The target is an HPt domain-containing protein from Thalassotalea, or possibly one domain of it. Its binding site is mostly helical and mixes hydrophobic side chains with glutamines, histidines and tyrosines.

Target sequence: MEHLNTQIISEYTKALGKDVFLQTIDLYEQQAATYFTHLAEAVAKADYHAWQQHCHIMKSAAGNVGLNSLHQLLGSVEYSKDDFSQLNNELLKMRELHQLSLVELKKWLA

The binder is an antibody Fv, starting from: VH: EVQLVESGGGLVQPGGSLRLSCAASGFNIAIFAMHWVRQSPGKGLEWVARIGRGPSDTRYADSVKGRFTISADTSKNTAYLQMNSLRAEDTAIYYCSRAMFLDMGIIEYWGQGTLVTVSS VL: DIQMTQSPILLSASVGDRVTITCRASQDIDGDLAWYQQRTNGSPRLLIYSDGLPYSGVPSRFSGSRSGTDFTLTISSLQPEDIADYYCQQYDSDPVTFGAGTKVEIK

The two are predicted to dock like this:
């Protein structure tokens, strides 16, 4: 599982059970859609502070559910000074990595 | 709708014990971190304890460590604070609270509070 | 523990005034700051998190900002219902800690 912290996920599922962890992932997915919307708005408005705020929040949420690669990507661009054309490219990478990571996670839990 | 209802406060002598309850509705308590935060005129708002997303993921303020125990019963959707060896300085309104999902430190919902008075 | 130094302790202003409450962290807290409102006989209510993101349903006159370890809550046009105590809180590291509070009243 290339994009996952499987040790944290195993500890989490051991503590909560798979059914409760799956409910936790459903909540994460719902909230992530909001974070991506806000990141897209930050890019559209050229707002570095809003970009940093939402990267920081999403990084925390991703880390909490074991999405290691997404957590790293968010951390790497949170304080970026790149122009917003480049930050938009990073946002596209985040969306792709998010989807791939959730597919891996659901396969790992099956 | 999210609701948190505390109960179990009251007047108790120093050295005594109380158990606070926090009945949660509108969400599954197992998914969110829960806190107890107390408020007194001399100390203001003071974090007391947190239970994370499992029965062993607990944290305590140094002032209550060893005397207080936070727990949860997921079948009753209820959190608890067992308070032992109570001291006068534990006198406060005790709030049950639920953390925001994204960060366990952000307190999203607060109960109405229950008063604990420790006095001879 | 991270100390949160909040000022002023008491703020008196007229309806419509712009009011500002400040909170200083004793060390870098990386924007992990929340603001709470507590009306008389009420429980605290989340207003702002992540130094400036408004919580759902919070009126737009409330805003937060950051300069280093200095954080500011601004009410752009004070309303009568804004009479309350206001608290900052850091959540960067355990234990989470609160400022001592600011009482806002109408002259």
């Amino acid at each position: 599982m290339e994009h996952l912290n499987t040790q944290i996920i195993s500890e989490y599922t051991k503590a909560l059970g798979k059914d409760v962890f799956l409910q936790t992932i459903d909540l994460y997915e719902q909230q992530a859609a909001t974070y991506f919307t806000h990141l897209a708005e930050a890019v559209a408005k050229a707002d570095y502070h809003a970009w940093q705020q939402h990267c920081h929040i999403m990084k925390s949420a991703a880390g909490n559910v074991g999405l290691n690669s997404l957590h790293q990507l968010l951390g790497s661009v949170e304080y970026s000074k790149d122009d917003f054309s480049q930050l938009n490219n990073e946002l596209l990478k985040m969306r792709e990595l998010h989807q791939l990571s959730l597919v891996e996670l659901k396969k790992w839990l099956a | 709708e999210v609701q948190l209802v505390e109960s179990g406060g009251g007047l108790v002598q120093p050295g005594g014990s109380l158990r606070l309850s926090c009945a949660a509705s509108g969400f599954n308590i197992a998914i969110f971190a829960m806190h107890w935060v107390r408020q007194s005129p001399g100390k203001g708002l003071e974090w007391v304890a947190r239970i994370g997303r499992g029965p062993s993921d607990t944290r305590y303020a140094d002032s209550v460590k060893g005397r207080f125990t936070i727990s949860a019963d997921t079948s009753k959707n209820t959190a608890y604070l067992q308070m032992n060896s109570l001291r006068a300085e534990d006198t406060a309104i005790y709030y049950c609270s639920r953390a925001m999902f994204l960060d366990m430190g952000i307190i999203e919902y607060w109960g109405q509070g229950t008063l604990v008075t420790v006095s001879s | 523990d991270i100390q949160m130094t909040q000022s002023p302790i008491l703020l008196s202003a007229s309806v419509g005034d712009r009011v500002t409450i400040t909170c200083r962290a004793s060390q870098d807290i990386d924007g992990d700051l929340a603001w709470y409102q507590q009306r008389t006989n009420g429980s605290p209510r989340l207003l702002i998190y992540s130094d400036g993101l408004p919580y759902s349903g919070v009126p737009s006159r409330f805003s937060g900002s950051r300069s280093g370890t200095d954080f500011t809550l601004t009410i752009s046009s004070l309303q009568p219902e804004d009479i309350a105590d206001y608290y900052c809180q850091q959540y960067d590291s355990d234990p989470v800690t609160f400022g001592a509070g600011t009482k806002v009243e109408i002259k």

Numbering is sequential along each chain and follows no antibody scheme. All structures and binding effects are computed, not measured.

At the start, heavy-chain F101 and L102 in CDR-H3 cover target T24, L27, Y28, Q31, Y35 and I57. Light-chain CDR-L1 and CDR-L2 meet the target around H49, Q53, H56 and Y79.

## Variant 1: heavy-chain F32->I

According to the prediction, the F32->I variant binds worse than the baseline, here the starting design. The CDR-H1 phenylalanine rests against target L27, whereas isoleucine cannot be placed reliably. A shorter, branched side chain may fail to cover that leucine, and F32 stays.

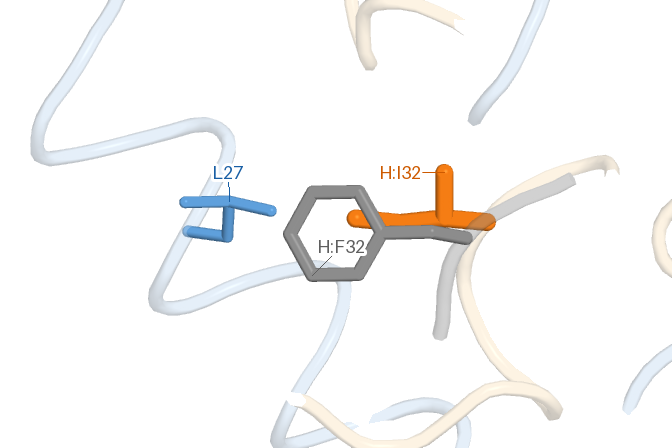
Heavy-chain F32->I beside target L27, with the old side chain gray, the new one orange and target residues blue. Only one of the repeated predictions is pictured each time, with dashes for its possible hydrogen bonds; some don't hold up in repeat predictions, and the text doesn't count them.

## Variant 2: heavy-chain R53->K

The predicted affinity with R53->K roughly equals the baseline's. This CDR-H2 arginine lies against target Y12, which lysine only grazes. Close packing there appears to contribute little, and the edit is not kept.

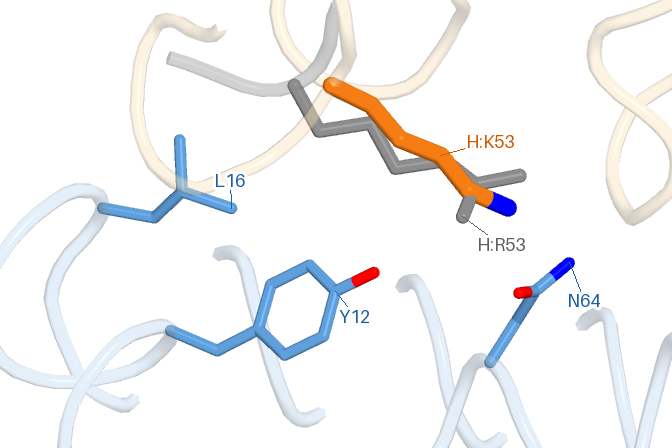
Heavy-chain R53->K with target Y12, L16 and N64.

## Variant 3: heavy-chain F101->Y

F101->Y moves predicted binding downward. The phenylalanine nestles among target T24, L27, Y28 and Q31, but tyrosine's position is uncertain. Its added hydroxyl may lack room or a hydrogen-bond partner there, and F101 is retained.

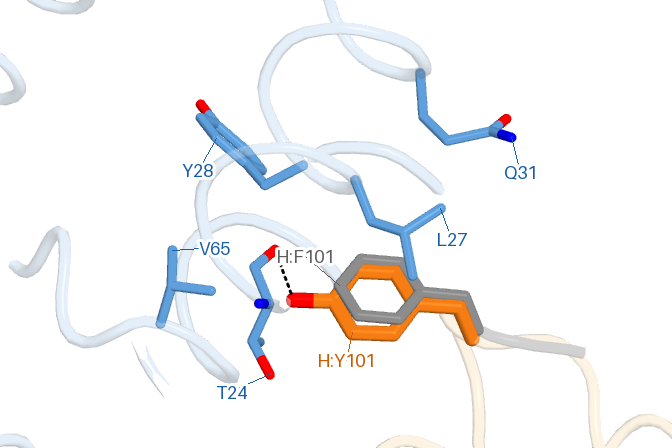
Heavy-chain F101->Y with target T24, L27, Y28, Q31 and V65.

## Variant 4: heavy-chain F101->Q

The F101->Q variant's modelled grip is far looser than the baseline's. Glutamine finds no well-defined placement where the ring meets target L27 and Y28. Its larger penalty compared with tyrosine suggests that this patch wants a broad nonpolar surface, which a flexible amide cannot supply. F101 again stays.

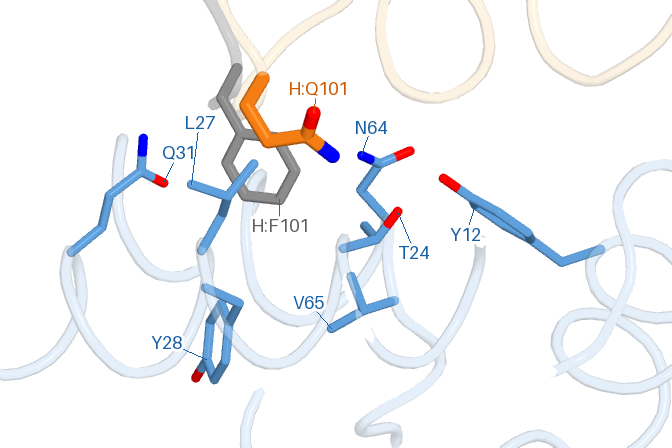
Heavy-chain F101->Q among target residues including T24, L27, Y28 and Q31.

## Variant 5: light-chain G31->I

The G31->I variant is predicted to bind far better and becomes the baseline. The CDR-L1 glycine makes no lasting contact, while isoleucine lies across target Q52, Q53 and H56. It probably fills unused space, since even polar residues offer methylene groups and ring faces for packing. Elsewhere, heavy-chain I31 now meets target Q23, and heavy-chain L102 reaches target Q31 and A61.

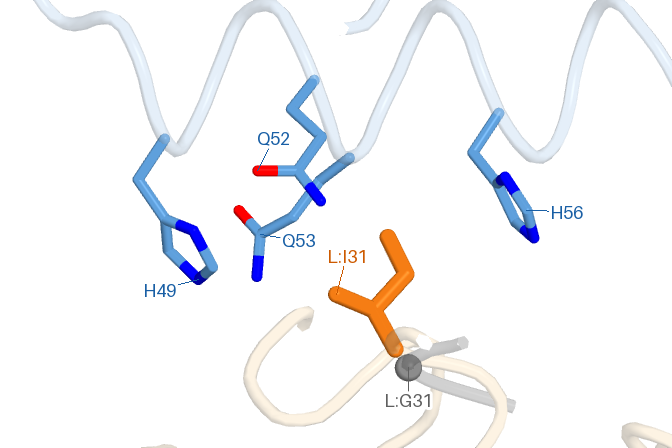
Light-chain G31->I with target H49, Q52, Q53 and H56.

## Variant 6: heavy-chain F32->S

In the prediction, the F32->S variant binds far worse than the new baseline and is dropped. Serine does not maintain the ring's contact with target L27. Heavy-chain I31 also trades target Q23 for V20, and light-chain Y49 loses a hydrogen bond to target Y35. Together with the isoleucine result at position 32, this suggests that target L27 needs a large, flat partner.

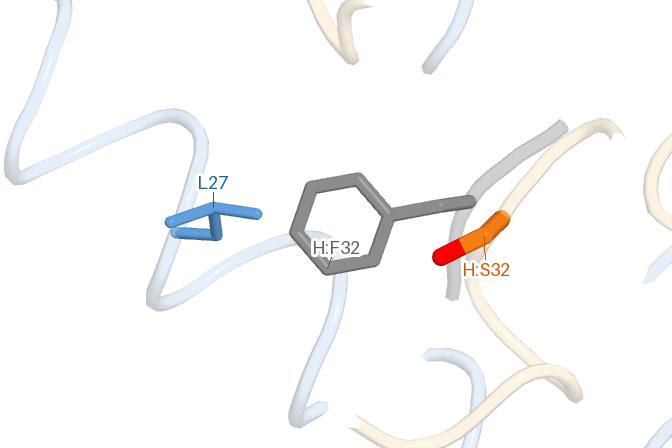
Heavy-chain F32->S beside target L27.

## Variant 7: light-chain D30->K

The computed affinity with D30->K trails the baseline's by a wide margin. The CDR-L1 aspartate sits near the like charge of target E78, but it also hydrogen-bonds to and leans on target Y79. Lysine only brushes target H56 and Y79, and heavy-chain I31 loses target Q23. The tyrosine interaction apparently outweighs any relief of repulsion. D30 stays.

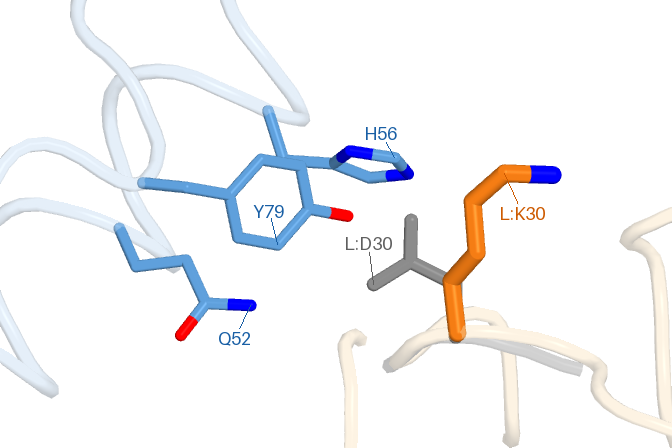
Light-chain D30->K with target Q52, H56 and Y79.

## Variant 8: light-chain S50->Y

S50->Y sends predicted binding sharply downward and is discarded. This CDR-L2 position keeps its backbone hydrogen bond to target Q53, and the ring adds contact with target H56 and I57. However, light-chain Y49 loses target Y35 and I57, and heavy-chain I31 loses target Q23. The extra bulk seems to displace a useful neighbour.

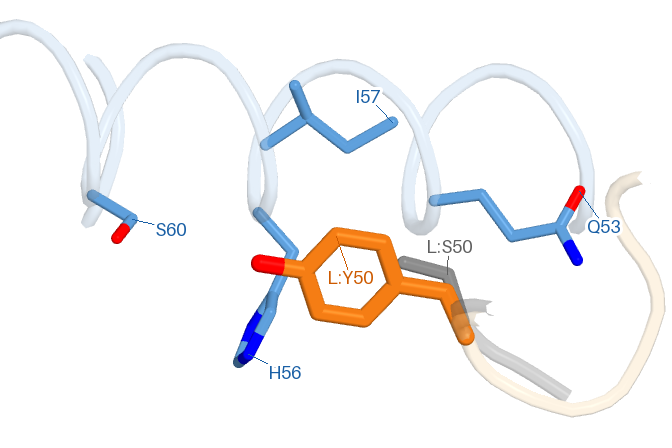
Light-chain S50->Y with target Q53, H56, I57 and S60.

## Variant 9: light-chain L53->K

The L53->K variant's expected grip is far looser than before. The CDR-L2 leucine sits against target Q53 and H54; lysine keeps the former contact and hydrogen-bonds to the latter. Despite some new contacts elsewhere, heavy-chain L102 loses target Q31 and Y35, and light-chain Y49 loses its bond to that tyrosine. These losses, or the cost of partly burying a charge, may explain the drop. L53 stays.

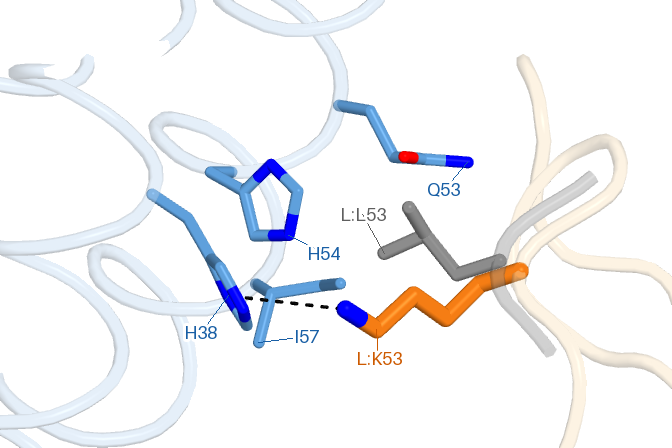
Light-chain L53->K with target H38, Q53, H54 and I57.

## Variant 10: light-chain P54->L

The P54->L variant is predicted to bind about as well as the baseline. Neither residue at this CDR-L2 position consistently touches the target, which fits the neutral result. The edit is not carried forward.

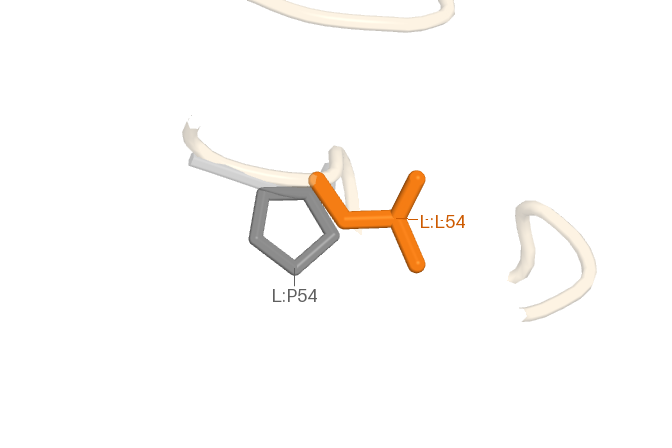
Light-chain P54->L, with no target residue close enough to draw.

## Variant 11: heavy-chain I31->Q

As modelled, the I31->Q variant binds much like the baseline. The CDR-H1 isoleucine contacts target Q23 and T24, whereas glutamine hydrogen-bonds to T24. The exchange of packing for a polar bond appears roughly even, and isoleucine is retained.

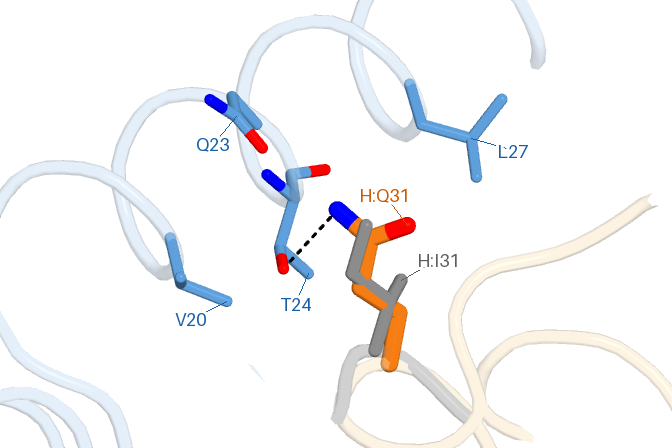
Heavy-chain I31->Q with target V20, Q23, T24 and L27.

## Variant 12: light-chain G52->A

The predicted affinity with G52->A falls far below the baseline's. Glycine skims target Q53, and alanine skims target H49 and Q53, so the contacts do not explain the loss. CDR-L2 may need a backbone conformation that glycine adopts more easily. G52 stays.

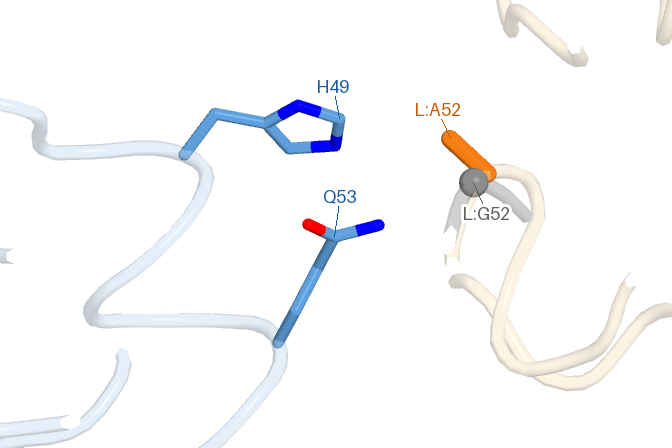
Light-chain G52->A with target H49 and Q53.

## Variant 13: light-chain L53->H

L53->H lowers computed binding steeply and is rejected. Histidine preserves leucine's contacts with target Q53 and H54, adds a hydrogen bond to H54, and reaches target I57. Other contacts also form, but heavy-chain L102 loses its packing against target Q31, Y35 and A61. As with lysine, a local polar bond may come at the expense of how CDR-H3 sits.

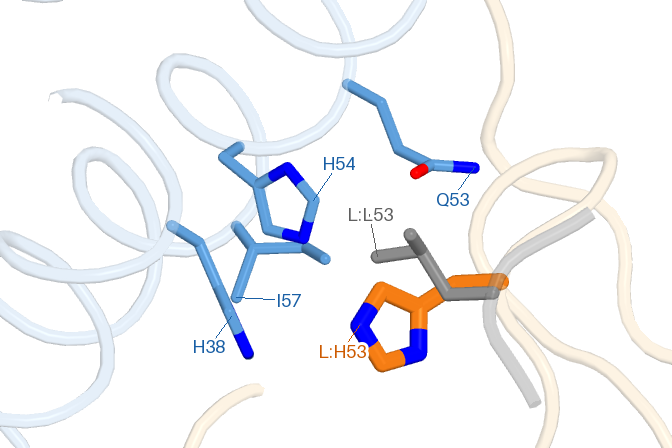
Light-chain L53->H with target H38, Q53, H54 and I57.

## Variant 14: heavy-chain L102->D

The L102->D variant's predicted grip is tighter than before, making it the baseline. Leucine lies against target Q31, Y35, I57 and A61, with a backbone hydrogen bond to target S60. Aspartate keeps that bond and the packing against Y35 and I57, while hydrogen-bonding to target Q31 and Y35. It also makes a backbone hydrogen bond to target N64 and a backbone-to-backbone one with target A61.

Elsewhere, heavy-chain N28 bonds to target Q23 and heavy-chain D103 meets target S60, though light-chain Y49 loses its bond to target Y35. The carboxylate probably satisfies amide and hydroxyl groups that leucine can only cover.

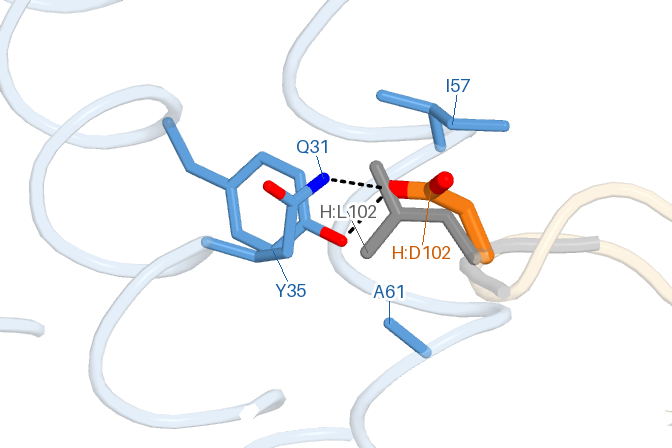
Heavy-chain L102->D with target Q31, Y35, I57 and A61.

## Variant 15: heavy-chain R53->P

The R53->P variant is expected to bind about as well as the baseline and is not kept. Proline gives up most of arginine's contact with target Y12, but heavy-chain P55 settles against target E11 and Y12, possibly compensating. Heavy-chain N28 loses its bond to target Q23, and heavy-chain D103 its packing against target S60, without a clear net cost.

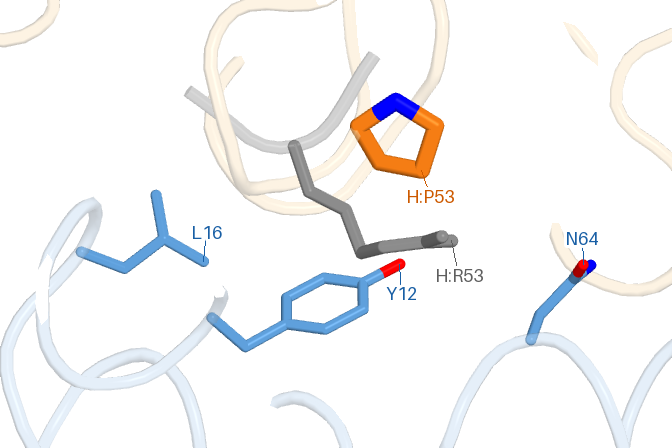
Heavy-chain R53->P with target Y12, L16 and N64.

## The resulting design

The best design carries light-chain G31->I and heavy-chain L102->D. It is predicted to bind far better than the start, with a confidently modelled interface.

Final sequence: VH: EVQLVESGGGLVQPGGSLRLSCAASGFNIAIFAMHWVRQSPGKGLEWVARIGRGPSDTRYADSVKGRFTISADTSKNTAYLQMNSLRAEDTAIYYCSRAMFDDMGIIEYWGQGTLVTVSS VL: DIQMTQSPILLSASVGDRVTITCRASQDIDIDLAWYQQRTNGSPRLLIYSDGLPYSGVPSRFSGSRSGTDFTLTISSLQPEDIADYYCQQYDSDPVTFGAGTKVEIK

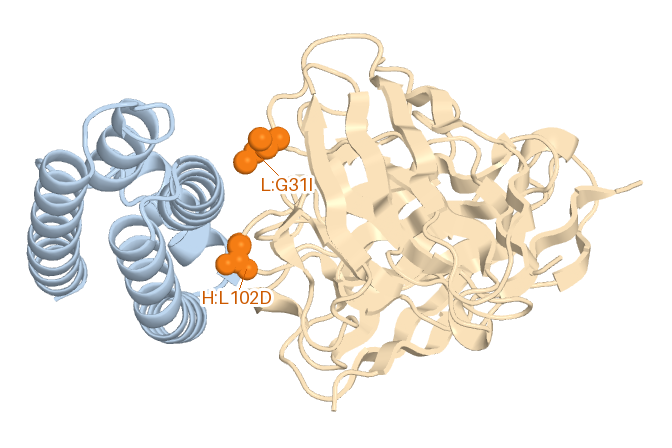
The whole final complex, with the target pale blue, the binder pale orange and the side chains changed from the start as orange spheres.

On the heavy chain, the predictions favor phenylalanine at 32 and 101 to cover the surface around target L27, and aspartate at 102 to hydrogen-bond with target Q31 and Y35. On the light chain, they favor hydrophobic side chains at 31 and 53 against target Q52, Q53, H54 and H56, aspartate at 30 for target Y79, a small residue at 50 and glycine at 52. Light-chain D32 and D51 also supply hydrogen bonds but remain untested. Heavy-chain positions 31 and 53 and light-chain position 54 tolerate the replacements tried, without predicted gain.

The predictions argue against replacing either phenylalanine, reversing the charge at light-chain 30, enlarging light-chain 50 or 52, or making light-chain 53 polar. They favor filling open space and pairing the target's polar groups, provided CDR-H3 stays seated against target Q31 and Y35.